An arginine, long-armed and positively charged at its tip, sits in one helix of our target, a YheU family protein from a Bdellovibrionales bacterium. Our binder is a nanobody, with three variable loops called CDR1, CDR2 and CDR3.

The target: MLAITNGNKKDEEYLEIPRARISSPALSSLIEEFILREGTDYGHTETSLEEKKRVVYKQLDSGRVKIVYSLTTQNTTLILSEDLARL

The starting nanobody: QVQLQESGGGLVQPGGSLRLSCAASGDISNAILTGWYRQSPGKQRELVATIFSGGDTYHVYSVKGRFTISRENAKNAWYLQMNSLKPEDTGVYYCHANPGARRNSWGQGTQVTVSS

In silico complex, binder last:
């Protein structure tokens, strides 16, 4: 598993996107792409895509995960709130 | 693969107005965001304004109050109304769409020149 990097956040400009600004179909697609991109084989993969999506939705509801748009890469992705706070 | 086409650029005097349009070749109703960037000679492409799929907008400080982005999902189009134009607004304006994650589409650009 890749460790969440401390990253050089001074080199990246981004825009936090409140989930209320994103339609439900667009949010579902973003979450799905995030999960597939972060796919890590731990040797025992018992969690379905549907279950992983549900976890991410709960993390968004709780504020643990945020949606960001990177002005540098022009990509939209999910980030842990603790990582965003270190900016 | 959505293709984007800008229109509405041109030459205008300081204080004038222009309206840029972007037409998409496909359905953009679920695109997370659509927007406009601009690039002046010798500078990096910079964000001007973004409108999100939920309808809210974001404008950078240098254009806030002067430029207004809007989006018509039914027409697969979005617009930039530019008022009170200044010489520093001169540049090539690109429409942009991010349907999700790493999928970005860009237009070819339309020239906006603000000069007396």
């Amino acid at each position: 598993m890749l460790a969440i990097t401390n990253g050089n956040k001074k080199d990246e400009e981004y825009l936090e996107i409140p989930r209320a600004r994103i339609s439900s179909p667009a949010l579902s697609s973003l979450i799905e792409e995030f999960i597939l991109r972060e796919g890590t084989d731990y040797g025992h993969t018992e969690t379905s895509l549907e279950e992983k999506k549900r976890v991410v939705y709960k993390q968004l509801d709780s504020g643990r995960v945020k949606i960001v748009y990177s002005l540098t890469t022009q990509n939209t992705t999910l980030i842990l709130s603790e990582d965003l706070a270190r900016l | 693969q959505v293709q984007l086409q800008e229109s509405g650029g041109g030459l205008v005097q300081p204080g004038g107005s222009l309206r840029l349009s972007c037409a998409a070749s496909g359905d953009i109703s679920n695109a997370i965001l659509t927007g406009w960037y601009r690039q002046s000679p010798g500078k990096q492409r910079e964000l001007v304004a973004t409108i999100f799929s939920g309808g809210d907008t974001y404008h950078v400080y240098s254009v806030k109050g002067r430029f207004t982005i809007s989006r018509e999902n039914a027409k697969n189009a979005w617009y930039l109304q530019m008022n009170s134009l200044k010489p520093e607004d001169t540049g090539v304006y690109y429409c942009h769409a991010n349907p999700g994650a790493r999928r970005n589409s860009w237009g070819q650009g339309t020239q906006v020149t603000v000069s007396s």

Residues are numbered sequentially along each chain, not by an antibody scheme. Every structure and every effect on binding here is computed, and none comes from a laboratory test. Each mutant is made from the best design so far and compared with it. At the outset, the model cannot place the nanobody on the target with confidence.

Q: The binder's S53, in CDR2, has no contacts we can trust yet. How would you characterise the outcome of S53→I?

A: Binding is predicted to be impaired. A small hydroxyl-bearing side chain gives way to a larger, greasy one, but with neither design reliably placed, contacts cannot tell us why that hurts.

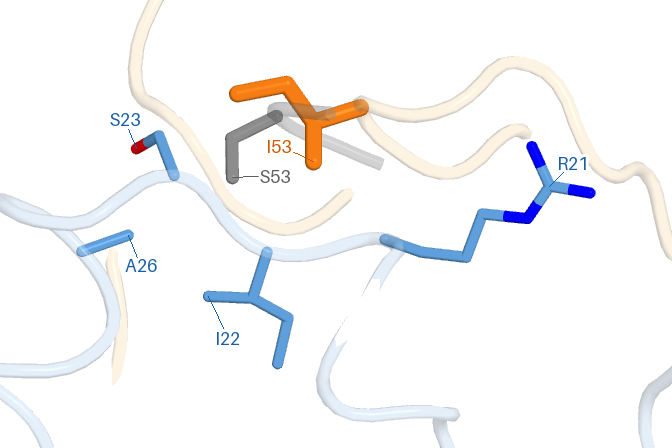
S53→I near the target's R21, I22, S23 and A26, with the old side chain gray, the new one orange and target residues blue. Dashes in these pictures mark polar contacts in a single prediction; the discussion ignores those that don't recur across predictions.

Q: The binder's N104, in CDR3, also has no known partner. Were the binder to carry N104→L, how would it fare?

A: Likely on par with the best design so far, so we keep the asparagine. The placement stays uncertain, and a tie between two such designs says little about the position.

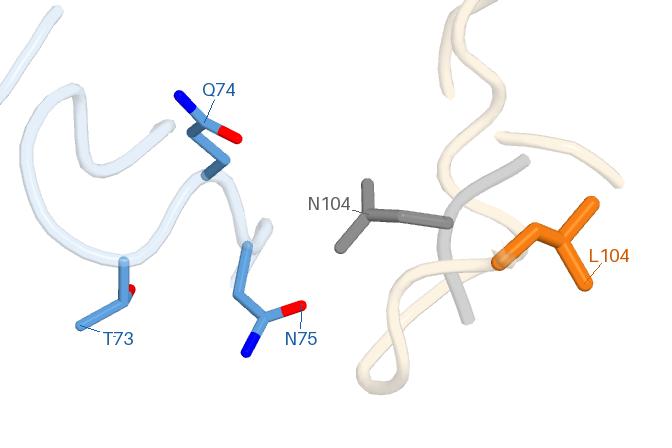
N104→L beside the target's T73, Q74 and N75.

Q: The binder's G100, in CDR3, has neither a side chain nor any dependable contact. What affinity change do you expect for G100→S?

A: An increase is predicted, and we carry the edit forward. The nanobody now settles into a definite position, with S100 just grazing the target's E33. So light a touch explains little; perhaps serine also steadies a loop that glycine leaves floppy.

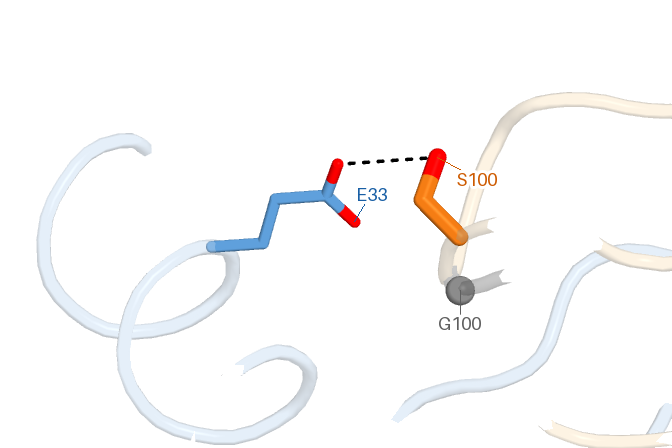
G100→S with the target's E33.

Q: The binder's N98, in CDR3, hydrogen-bonds to the target's T76 and the backbone of its Q74. Is N98→Y worth making?

A: Probably not; binding is predicted to fall sharply, and the docking becomes unreliable. A bulky ring presumably cannot reproduce the bonds that a compact amide makes to this target strand.

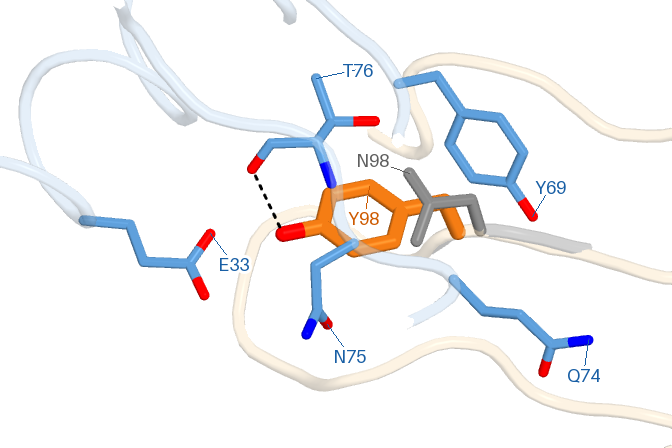
N98→Y among the target's E33, Y69, Q74, N75 and T76.

Q: The binder's F52, in CDR2, rests against the target's L15, I17 and R21. If F52→Y were the only difference, would binding remain the same?

A: No, it is predicted to drop steeply, with no trustworthy arrangement left. Tyrosine adds only a hydroxyl, but this largely nonpolar patch may offer it neither room nor a partner.

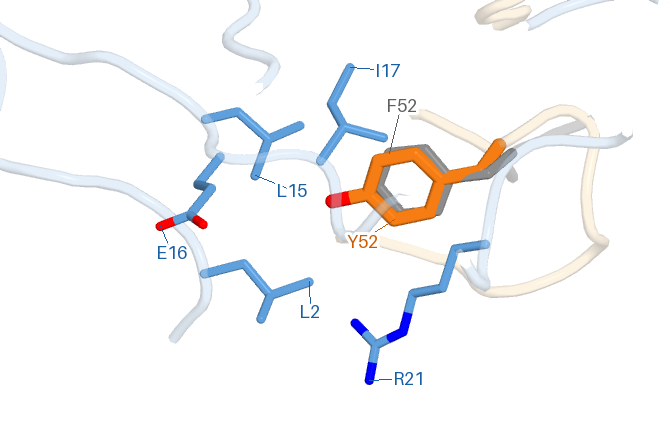
F52→Y among the target's L2, L15, E16, I17 and R21.

Q: The binder's N104 now lies against the target's Q74 and hydrogen-bonds to the backbone of T73 and Q74. With N104→D, does the binder become less sticky?

A: Yes, far less sticky in the prediction, and its position becomes doubtful. Aspartate has nearly the same shape, but it cannot donate a hydrogen bond, and backbone carbonyls would likely repel its charge. The earlier leucine tie came before there was a defined interface to lose.

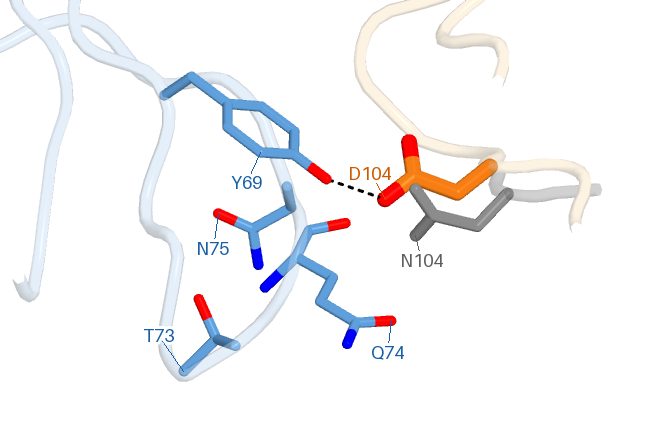
N104→D near the target's Y69, T73, Q74 and N75.

Q: The binder's D56, in CDR2, leans on the target's R21 and forms a salt bridge with it. How would you characterise D56→H?

A: Predicted binding is badly impaired, and the model no longer commits to a placement. Histidine has no negative charge to offer the arginine, so the missing salt bridge is the likely cause.

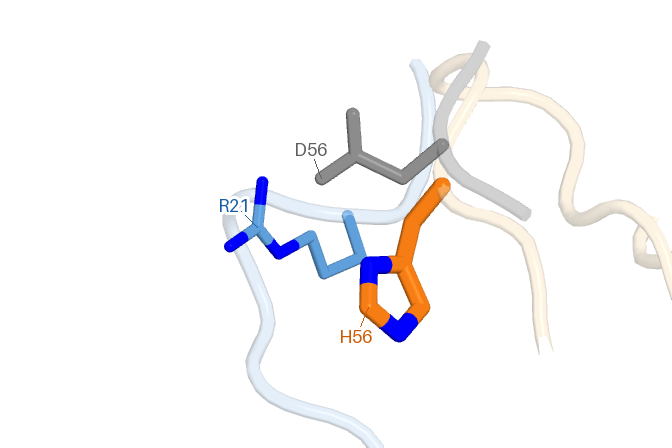
D56→H with the target's R21.

Q: The binder's G54, in CDR2, makes a backbone-to-backbone hydrogen bond with the target's R21. How would a binder carrying G54→T fare?

A: Likely better, so T54 joins S100 in the best design so far. Threonine keeps that bond, adds another to the backbone of R21, and nestles against R21 and I22. Elsewhere, the binder's framework residue Y37 comes to touch the target's Q74. A short side chain with both a hydroxyl and a methyl seems well suited to this spot.

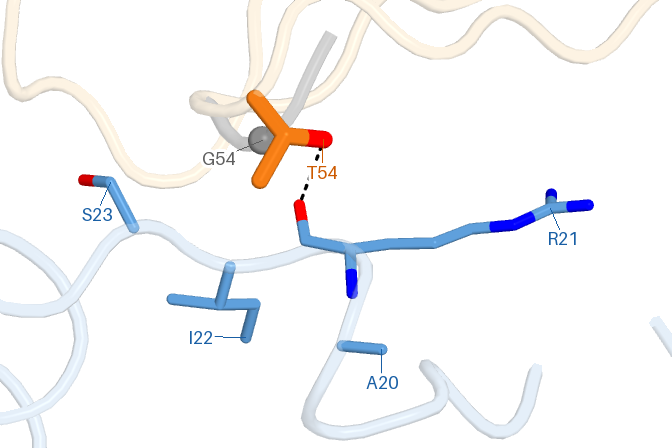
G54→T beside the target's A20, R21, I22 and S23.

Q: The binder's F52 currently touches the target's M1, I17 and R21. What is the expected affinity change for F52→G?

A: A large predicted decrease, with no dependable docking. Removing the ring probably leaves the nonpolar patch uncovered. Taken with the tyrosine mutant, this suggests a close fit that tolerates neither an added hydroxyl nor an empty space.

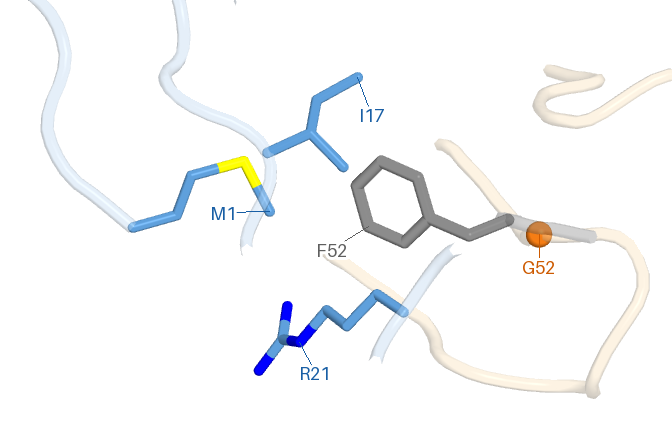
F52→G laid onto the earlier design's pose, with the target's M1, I17 and R21.

Q: The binder's I32, in CDR1, sits against the target's T76. Would I32→Q be worthwhile?

A: Probably not; a steep fall in binding is predicted, and the complex loses its definition. The target's I17, I22 and L30 lie nearby, so a polar amide may be out of place in such oily surroundings.

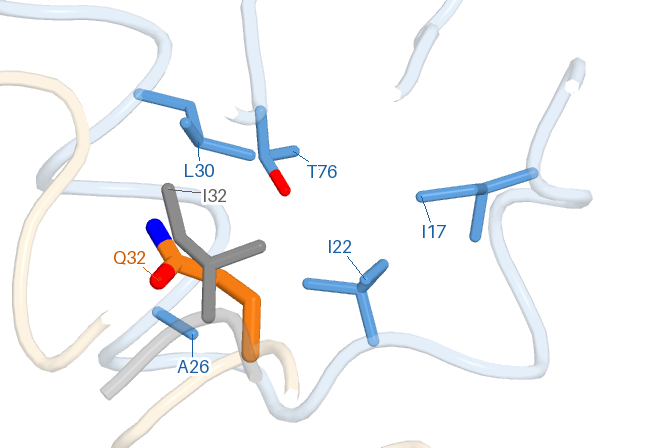
I32→Q among the target's I17, I22, A26, L30 and T76.

Q: The binder's T54 bonds twice to the backbone of the target's R21 and touches R21 and I22. With T54→R as the only difference, would binding hold steady?

A: No, it is predicted to decrease greatly, leaving the placement uncertain. Arginine is long and brings a positive charge close to the target's own. Since glycine is tolerated and threonine does better, the position appears to need something small.

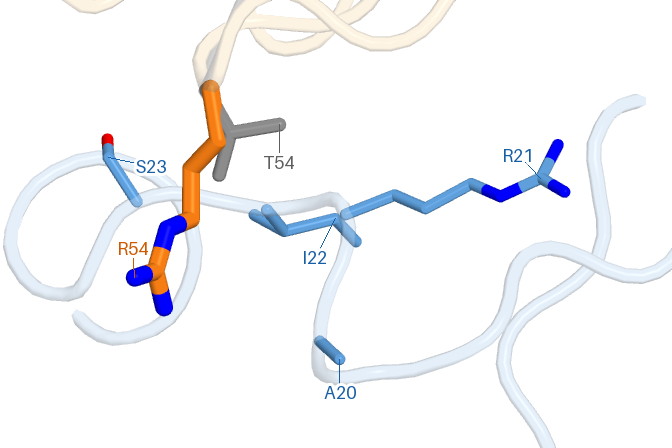
T54→R beside the target's A20, R21, I22 and S23.

Q: The binder's N104 still touches the target's Q74 and hydrogen-bonds to the backbone of T73. Does N104→T make the binder less sticky?

A: Yes, it is modelled as less sticky. The nanobody stays docked, but threonine only brushes Q74 and the bond is gone. It is probably too short to replace the amide, though it lacks the charge that may have made aspartate so disruptive.

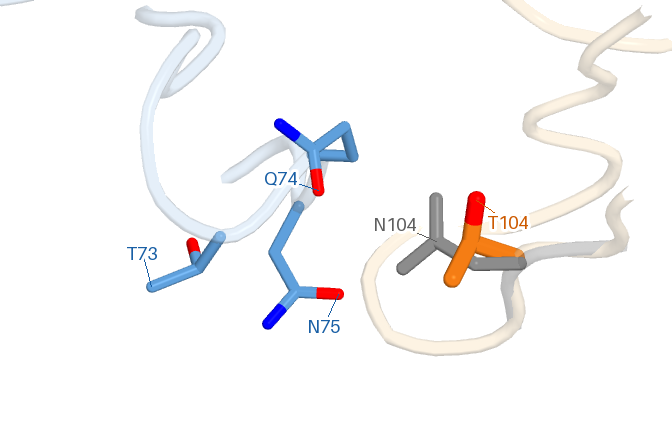
N104→T beside the target's T73, Q74 and N75.

Q: The binder's T57, in CDR2, makes only glancing contact with the target's R21. How would you characterise T57→I?

A: Binding is predicted to be impaired. Isoleucine touches R21 just as lightly, so the contacts do not account for the loss.

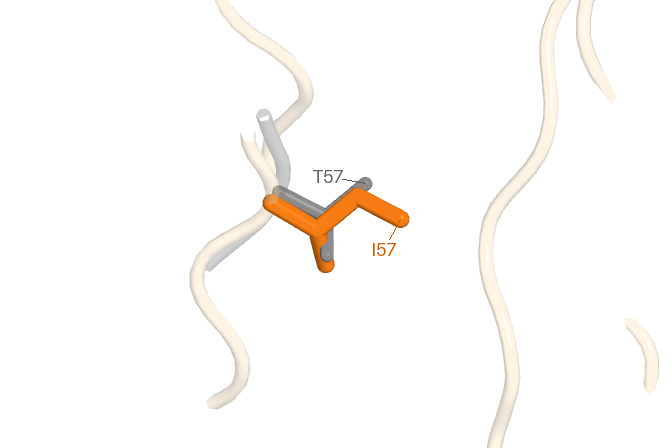
T57→I, with no target residue close enough to be drawn.

Q: The binder's L33, in CDR1, presses against the target's Y69. Were the binder to carry L33→D, how would it do?

A: Likely far worse, and the model cannot say where it sits. Leucine gives the aromatic ring a nonpolar neighbor, whereas aspartate would probably have to bury a charge there.

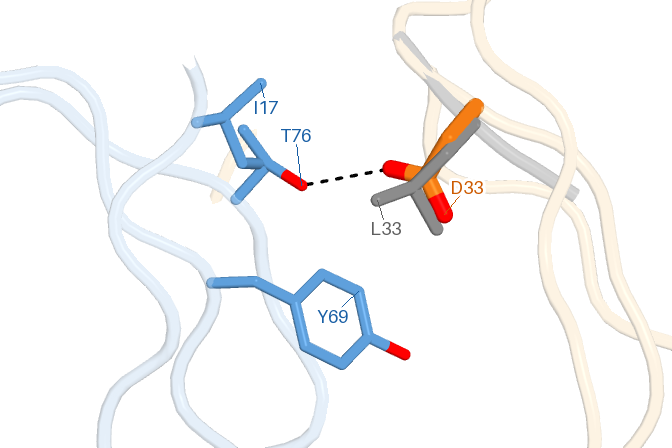
L33→D near the target's I17, Y69 and T76.

Q: The binder's P99, in CDR3, has no consistent contact with the target. What affinity change do you expect for P99→L?

A: A large increase is predicted, and L99 is kept alongside T54 and S100. Yet leucine makes no lasting contact either, and the binder's N104 even loses its bond to the backbone of the target's T73. The contacts leave the gain unexplained. One possibility is that removing proline's rigid ring lets CDR3 take a more suitable shape.

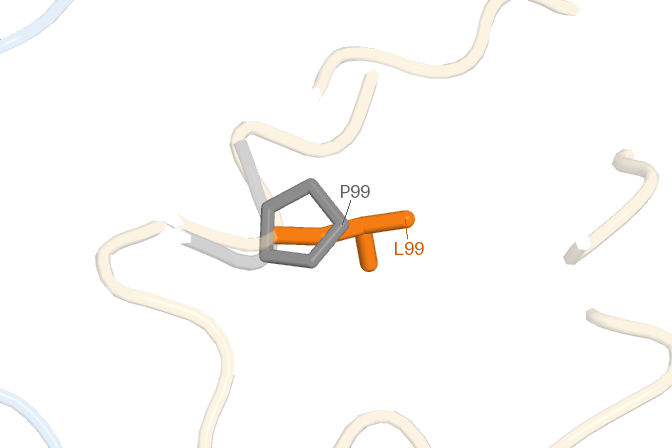
P99→L, which has no target residue near enough to be drawn.

Q: The binder's N98 now touches the target's Y69, besides bonding to T76 and the backbone of Q74. Is N98→V worth a try?

A: Probably not; predicted binding falls a long way. Valine still touches Y69 but makes neither hydrogen bond, and the interface shifts. The binder's L33, Y37 and F52 pick up the target's I17, L71 and P18, respectively. Meanwhile the binder's I32 leaves the target's T76, its L33 leaves Y69, and its Y37 loses a hydrogen bond to Y69. With both tyrosine and valine faring badly, the amide's bonds seem to hold the interface in register.

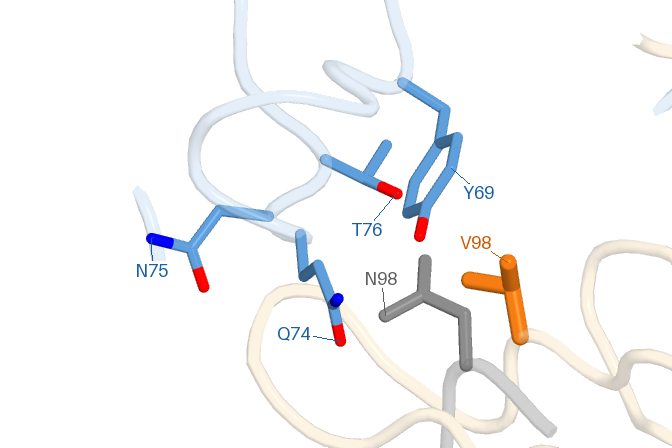
N98→V among the target's Y69, Q74, N75 and T76.

The best design overall carries G54→T/P99→L/G100→S. It is predicted to bind far better than the start, through a confidently modelled interface.

Its sequence: QVQLQESGGGLVQPGGSLRLSCAASGDISNAILTGWYRQSPGKQRELVATIFSTGDTYHVYSVKGRFTISRENAKNAWYLQMNSLKPEDTGVYYCHANLSARRNSWGQGTQVTVSS

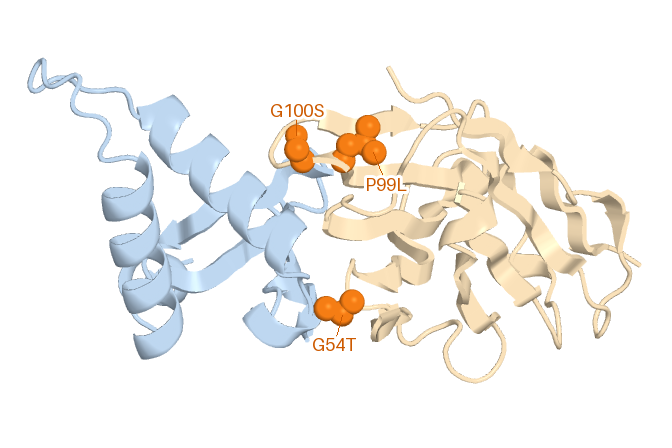
The whole final complex, with the target pale blue, the binder pale orange and the side chains that differ from the start as orange spheres.

So what does this target want from a binder? Around the target's R21, the predictions favor three things from CDR2: a phenylalanine at 52 lying against I17 and R21, a small threonine at 54 bonding to the arginine's backbone, and an aspartate at 56 pairing with its charge. Next door, the binder's S53 hydrogen-bonds to the target's S23.

Along the target's Q74 to T76, they favor neutral amides at binder positions 98 and 104, along with nonpolar side chains at 32 and 33 to cover the target's T76 and Y69. In CDR3, they prefer leucine to proline at 99 and serine to glycine at 100, where the final model shows a hydrogen bond to the target's E33. The binder's Y37, L47, Y58, H96, A101, R102 and W106 also touch the target, but no mutant tests them.

The predictions disfavor polar or charged side chains at the binder's 32 and 33, tyrosine or glycine at 52, isoleucine at 53 or 57, a long positive side chain at 54, losing the negative charge at 56, and giving up the amide at 98 or 104 once the interface has formed.